Client: The target is acyl carrier protein from Actinomycetes: MSTHDMDELVRGALHEIAPEADLRGLAPADDLRETLGLDSLDFLQLVEVLSERTGVRIDEDDYPRLDTLAGTVEFLTSAPQRS
The starting binder is a nanobody, numbered sequentially: QVQLQESGGGLVQPGGSLRLSCSASGSTSSIAIIGWYRQALGKQRELVANILAVRFINYIDSVKGRFTISRDNAKNMVYLQMNSLKPEDTAVYFCNAVARRPGRRLEYIKYWGQGTQVTVSS

Predicted structure:
């Protein structure tokens, strides 16, 4: 999946979790949770949606890599297998 | 089926300290998020601090550097050490847990304790 296609997938998941959030102002390096006002439960639900749609296993050790849109796209694009 | 019991509230002078405790029982292995909320008279309940996935700690800005949340997994206890207390910290403090619903994808249940009063007299 291309980086562009993955970016669209991640934005779609964010819209599903937080339909009131304005994604047009979200820069790739912005902190997702602070910028969009996501609480801890929102974050857990985002992780589950992303894992389901990409087939990538996301465990707790991976969470710090999901702080930004760019980091999330990079992680999901480069991590097709999880042990 | 998670039950939460708070303790440690009370009256304290400004600048003082209190340590709140929350005992969790029941299906505690399903807890994904645990923490503390508070509700001052006439205000909405607000997050104070929580622990996501055992080790990711979050605080609201107004308590950073003064409050410390910690967890003792062996005892199923969560603590809130509150230092340098101010009159604006006066509230009922609630323990809160978010637990995954067994057999249900993306479903979580929130559990609340009964609350413990913290009063900081000016």
């Amino acid at each position: 999946m291309s980086t562009h296609d993955m970016d669209e997938l991640v934005r779609g998941a964010l819209h599903e979790i937080a339909p009131e959030a304005d994604l047009r102002g979200l820069a790739p390096a912005d902190d997702l949770r602070e910028t969009l006002g996501l609480d801890s439960l929102d974050f857990l639900q985002l992780v589950e949606v992303l894992s389901e749609r990409t087939g990538v296993r996301i465990d707790e050790d991976d969470y710090p890599r999901l702080d930004t849109l760019a980091g999330t796209v990079e992680f999901l694009t480069s991590a097709p297998q999880r042990s | 089926q998670v039950q939460l019991q708070e303790s440690g509230g009370g009256l304290v002078q400004p600048g003082g300290s209190l340590r709140l405790s929350c005992s969790a029982s029941g299906s505690t292995s399903s807890i994904a998020i645990i923490g503390w909320y508070r509700q001052a008279l006439g205000k909405q309940r607000e997050l104070v601090a929580n622990i996501l996935a055992v080790r990711f700690i979050n605080y609201i800005d107004s308590v950073k550097g003064r409050f410390t949340i910690s967890r003792d997994n062996a005892k199923n206890m969560v603590y809130l050490q509150m230092n340098s207390l101010k009159p604006e910290d006066t509230a009922v403090y609630f323990c809160n847990a978010v637990a995954r619903r067994p057999g249900r994808r993306l479903e979580y249940i929130k559990y609340w304790g009964q609350g413990t009063q913290v009063t900081v007299s000016s």

Consultant: Every structure and outcome here is a computed prediction, not a lab measurement.

Client: The first step is R105L in the binder's CDR3, where R105 forms a salt bridge with target E52. How does the swap alter the interaction?

Consultant: The predicted interaction is essentially unaltered, so the start remains the running best. L105 rests against target E48, perhaps offsetting the lost bridge.

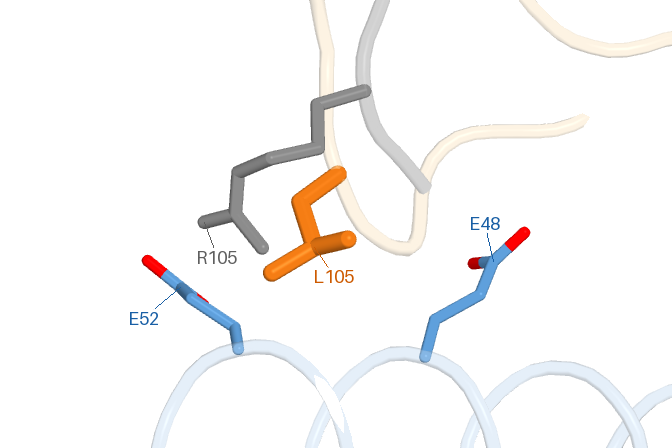
R105L near target E48 and E52, with the old side chain gray, the new one orange and target residues blue. In every panel, a dashed line is a polar contact in that particular model; the discussion ignores those that don't recur across predictions.

Client: In CDR2, V54 has no steady contact and R55 pairs with target D61. Rate V54P with R55T for affinity.

Consultant: Positive, the prediction says, and both carry forward. P54 grazes target E60, and T55 grazes D61 and P64. Binder F56 and N58 gain contact with target R33, and F56 with F43, though binder V98 leaves target L41. The loop may settle better, but neither swap can be credited alone.

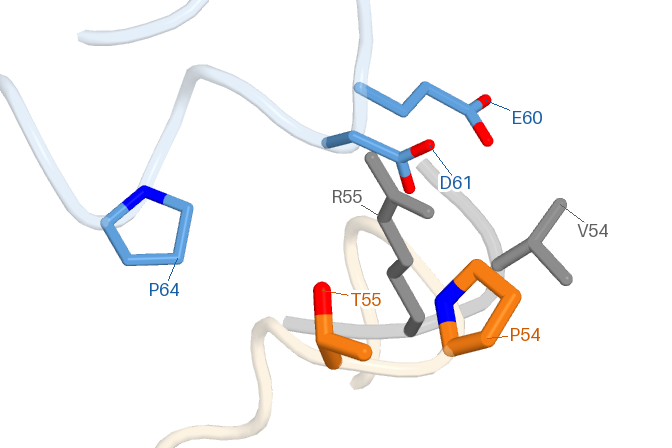
V54P and R55T near target E60, D61 and P64, with the old binder laid onto the new pose.

Client: A32 in CDR1 brushes target L44. Y108 in CDR3 lies against target L41, L44 and Q45 and hydrogen-bonds to E48. Briefly: A32L with Y108W, and binding?

Consultant: They sharply impair predicted binding, and neither stays. No reliable pose emerges. Added bulk around target L44, or losing the tyrosine hydroxyl, could be responsible.

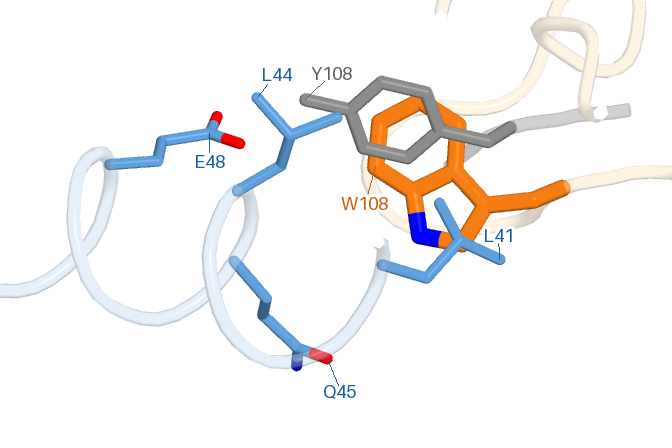
Y108W with target L41, L44, Q45 and E48.

Client: Binder F56 contacts target R33, F43, Y63 and P64, and Y108 sits as before. What's the likely effect of F56Y with Y108P?

Consultant: Likely a large loss in binding, with no dependable placement, so both are dropped. Proline removes the tyrosine's ring and hydroxyl and constrains the backbone, though F56Y may contribute.

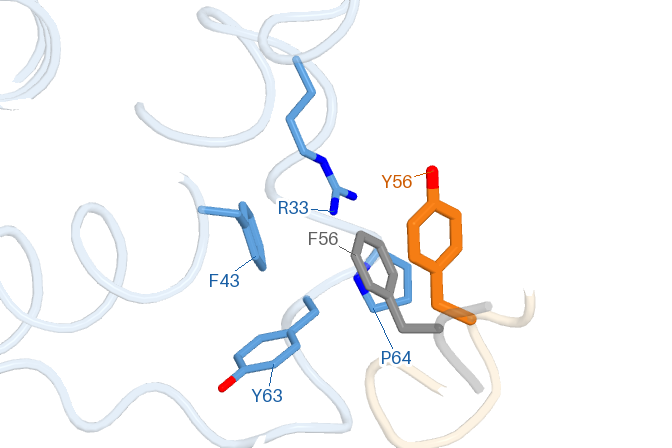
F56Y with target R33, F43, Y63 and P64.

Client: I33 in CDR1 nestles against target S40 and L44. How does I33T alter the interaction?

Consultant: The predicted interaction is greatly diminished, so I33 stays. The binder's position becomes uncertain. Threonine is smaller and polar, which suggests this spot needs a nonpolar side chain covering target L44.

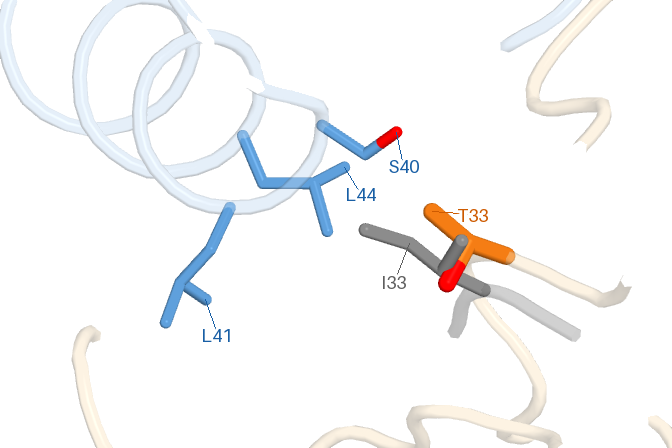
I33T with target S40, L41 and L44.

Client: L52 in CDR2 touches target S40, F43 and L44, while binder Y108 hydrogen-bonds to target E48. Rate L52F with Y108E.

Consultant: Strongly negative, most likely, and neither is kept. The complex is unresolved. Glutamate would put negative charge near target E48, and phenylalanine may crowd leucine's place.

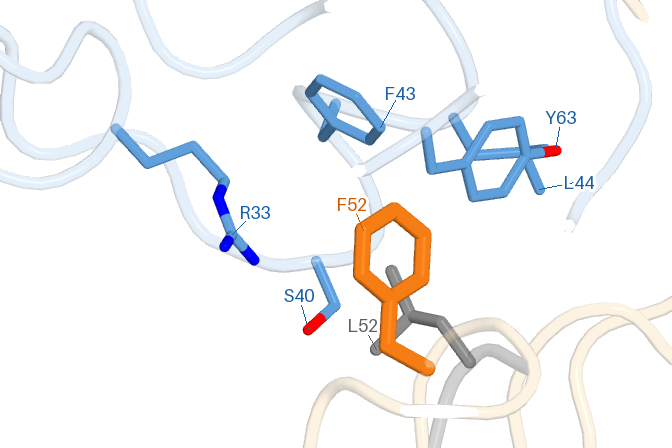
L52F with target R33, S40, F43, L44 and Y63.

Client: Briefly, at those same binder positions and contacts: L52H with Y108Q?

Consultant: They badly impair modelled binding and are discarded. Again there is no trustworthy pose. Both put polar groups against target L44, a plausible cost even without an added negative charge.

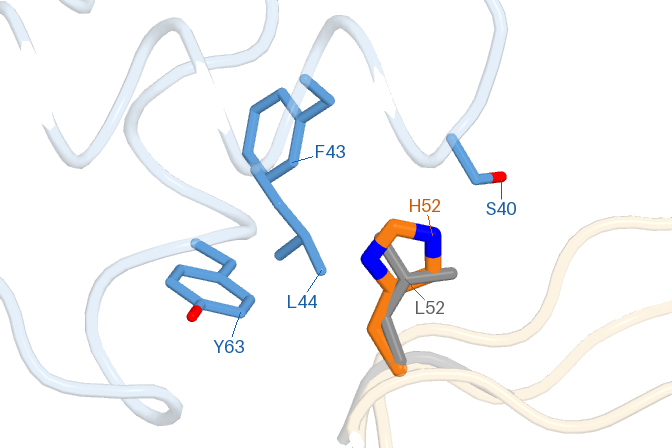
L52H with target S40, F43, L44 and Y63, with the variant laid onto the earlier pose.

Client: In CDR2, F56 touches target R33, F43, Y63 and P64, and N58 hydrogen-bonds to R33. What's the likely effect of F56V with N58D?

Consultant: Likely a gain in binding, and both join the running best. V56 keeps those contacts except P64, while D58 hydrogen-bonds to target S40, including its backbone. Binder N50 and L52 let go of S40, and R105 loses a bridge to target E16, but framework R71 now pairs with target E60. The smaller valine may let aspartate reach S40, though their contributions can't be separated.

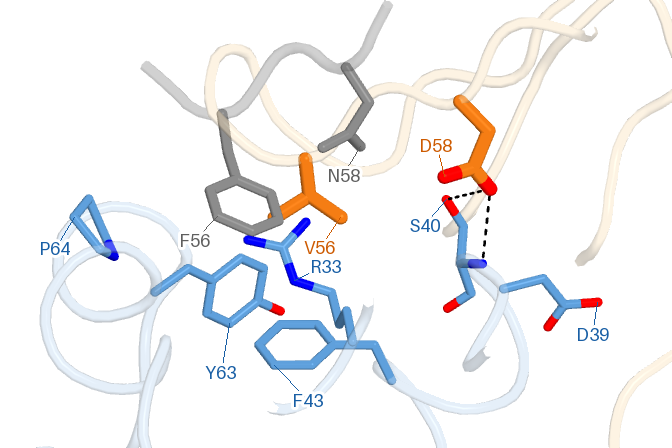
F56V and N58D with target R33, D39, S40, F43, Y63 and P64.

Client: L106 in CDR3 leans on target E48 and V49. How does L106G alter the interaction?

Consultant: The predicted interaction is diminished, so leucine stays. G106 only skims target E48. Without a side chain, it presumably leaves V49 uncovered and the loop looser.

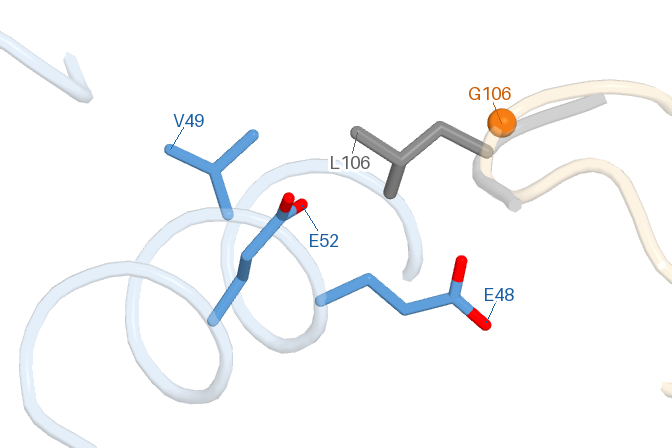
L106G with target E48, V49 and E52.

Client: Rate L106D, replacing that same leucine on target E48 and V49.

Consultant: Heavily negative, most likely, and it is dropped. D106 sits close to target E48 and E52, and binder Y108 loses target Q45. Repulsion between like charges probably explains why this fares worse than glycine.

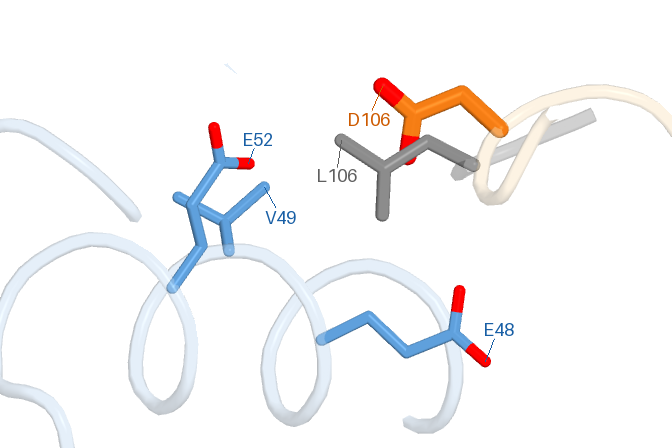
L106D with target E48, V49 and E52.

Client: Binder P54 grazes target E60, and L106 still covers target E48 and V49. Briefly: P54G with L106I?

Consultant: They severely impair predicted binding, so neither stays. No convincing pose remains. Glycine could loosen CDR2, or isoleucine's branching could fit poorly.

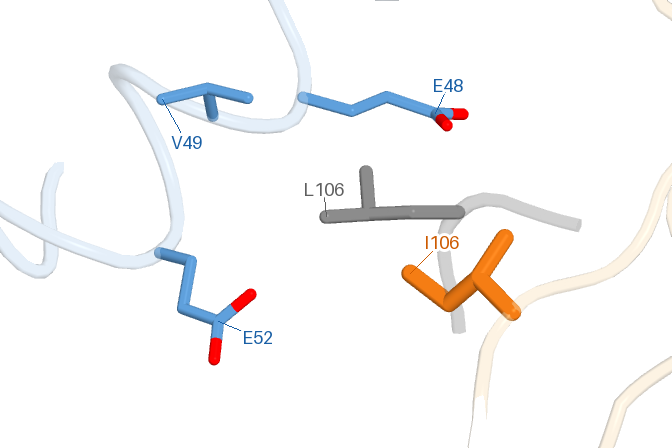
L106I with target E48, V49 and E52, with the variant laid onto the earlier pose.

Client: K110 in CDR3 makes no steady target contact. What's the likely effect of K110Y?

Consultant: Likely a gain in binding, and it carries forward. Y110 lightly touches target L41. A ring may suit that nonpolar edge, but so faint a contact hardly explains the gain.

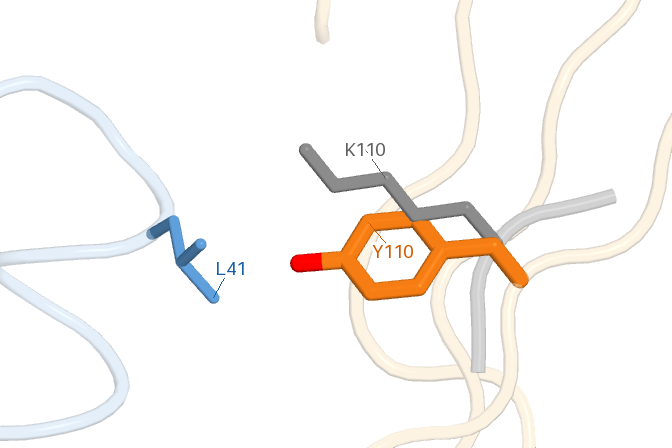
K110Y with target L41.

Client: Binder L106 now rests on target Q45 and V49. How does L106Y alter the interaction?

Consultant: The modelled interaction is diminished, and leucine stays. Y106 reaches target E48, V49 and E52, but binder Y108 stops packing against E48. The larger ring may disturb its neighbor's fit.

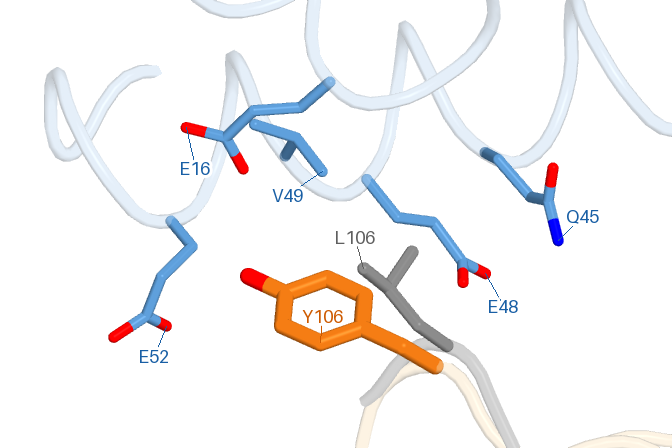
L106Y with target E16, Q45, E48, V49 and E52.

Client: Binder L52 touches target F43, L44 and Y63. Binder Y108 spans target L41, L44, Q45 and E48, keeping its hydrogen bond. Rate L52R with Y108W.

Consultant: Very negative, most likely, with no settled pose, so both are dropped. Arginine would bring charge into a nonpolar patch, and tryptophan lacks the hydroxyl. Either could be responsible.

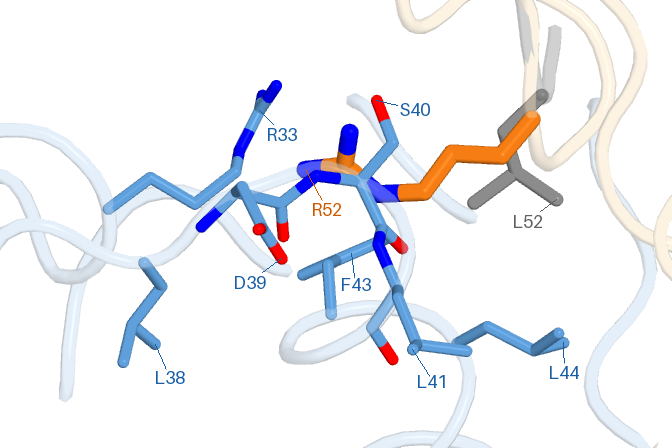
L52R near target S40, L41, F43 and L44, with the variant laid onto the earlier pose.

Client: Binder R105 now rests against target E52 without a salt bridge. Briefly: R105L and binding?

Consultant: It improves predicted binding and enters the running best. L105 lies against target E48 and E52, presumably along their carbon stems. Unlike in the first step, there is no bridge to sacrifice, which may explain the difference.

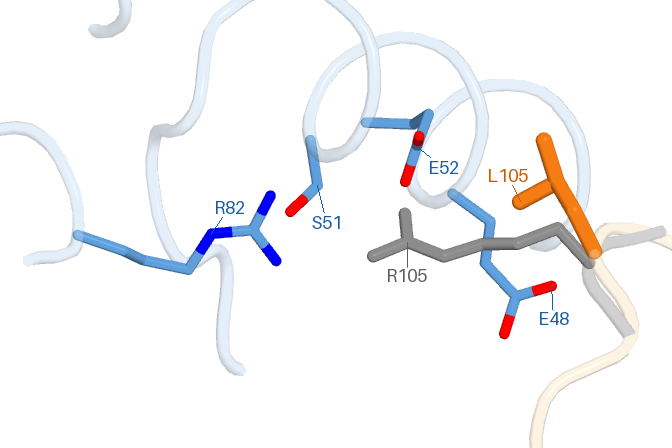
R105L with target E48, S51, E52 and R82.

Client: A53 in CDR2 sits against target E60 and Y63, and binder Y110 brushes target L41. What's the likely effect of A53M with Y110W?

Consultant: Likely a large loss in binding, so neither stays. W110 still brushes target L41, while M53 keeps only Y63. Binder T55, V56 and R71 lose target P64, Y63 and E60, respectively. Methionine may push CDR2 away, though W110 can't be excluded.

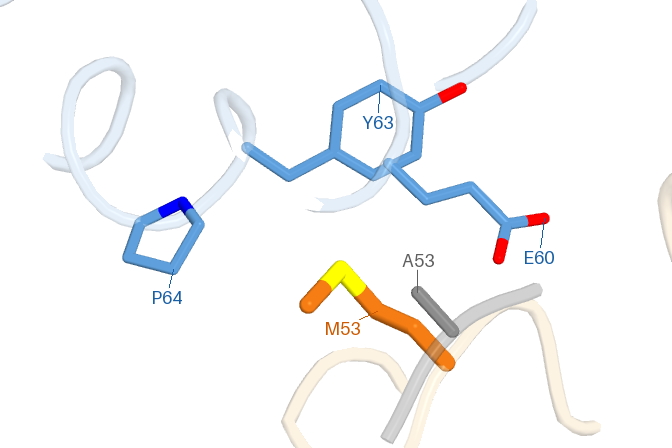
A53M with target E60, Y63 and P64.

Client: Which design is best overall?

Consultant: The one carrying V54P, R55T, F56V, N58D, R105L and K110Y, with a confident modelled interface and far better predicted binding than the start: QVQLQESGGGLVQPGGSLRLSCSASGSTSSIAIIGWYRQALGKQRELVANILAPTVIDYIDSVKGRFTISRDNAKNMVYLQMNSLKPEDTAVYFCNAVARRPGRLLEYIYYWGQGTQVTVSS

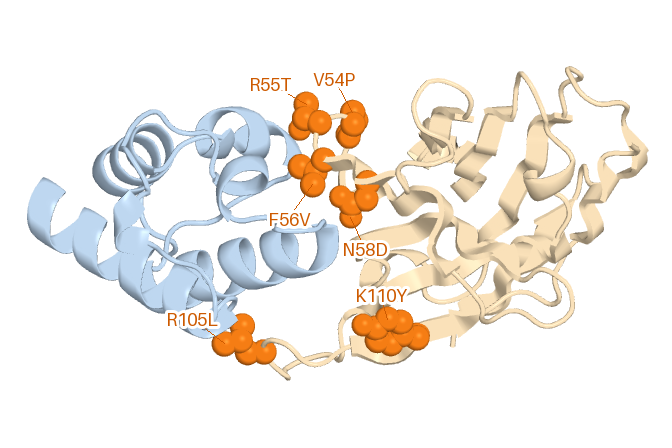
The final complex, with the target pale blue, the binder pale orange and changed side chains as orange spheres.

Client: What does this target want from a binder?

Consultant: The predictions favor nonpolar cover for target L41, F43, L44 and Y63, supplied by binder I33, L52, V56 and Y108, with that tyrosine also hydrogen-bonding to target E48. Binder I33 has direct support, whereas L52 and Y108 change only in paired swaps, all unfavorable.

Along target Q45, E48, V49 and E52, they favor leucine at binder 106, and at 105 once its salt bridge is gone. Tyrosine is preferred to lysine at binder 110. The favored CDR2 has a small A53, then P54 and T55, with D58 hydrogen-bonding to target S40 despite nearby D39. Binder R71 and R100 pair with target E60 and E48.

They argue against threonine at binder 33 and against glycine, tyrosine and especially aspartate at 106. Less certainly, they discourage extra bulk at binder 32, 52 and 53, polar groups at 52, and replacing Y108.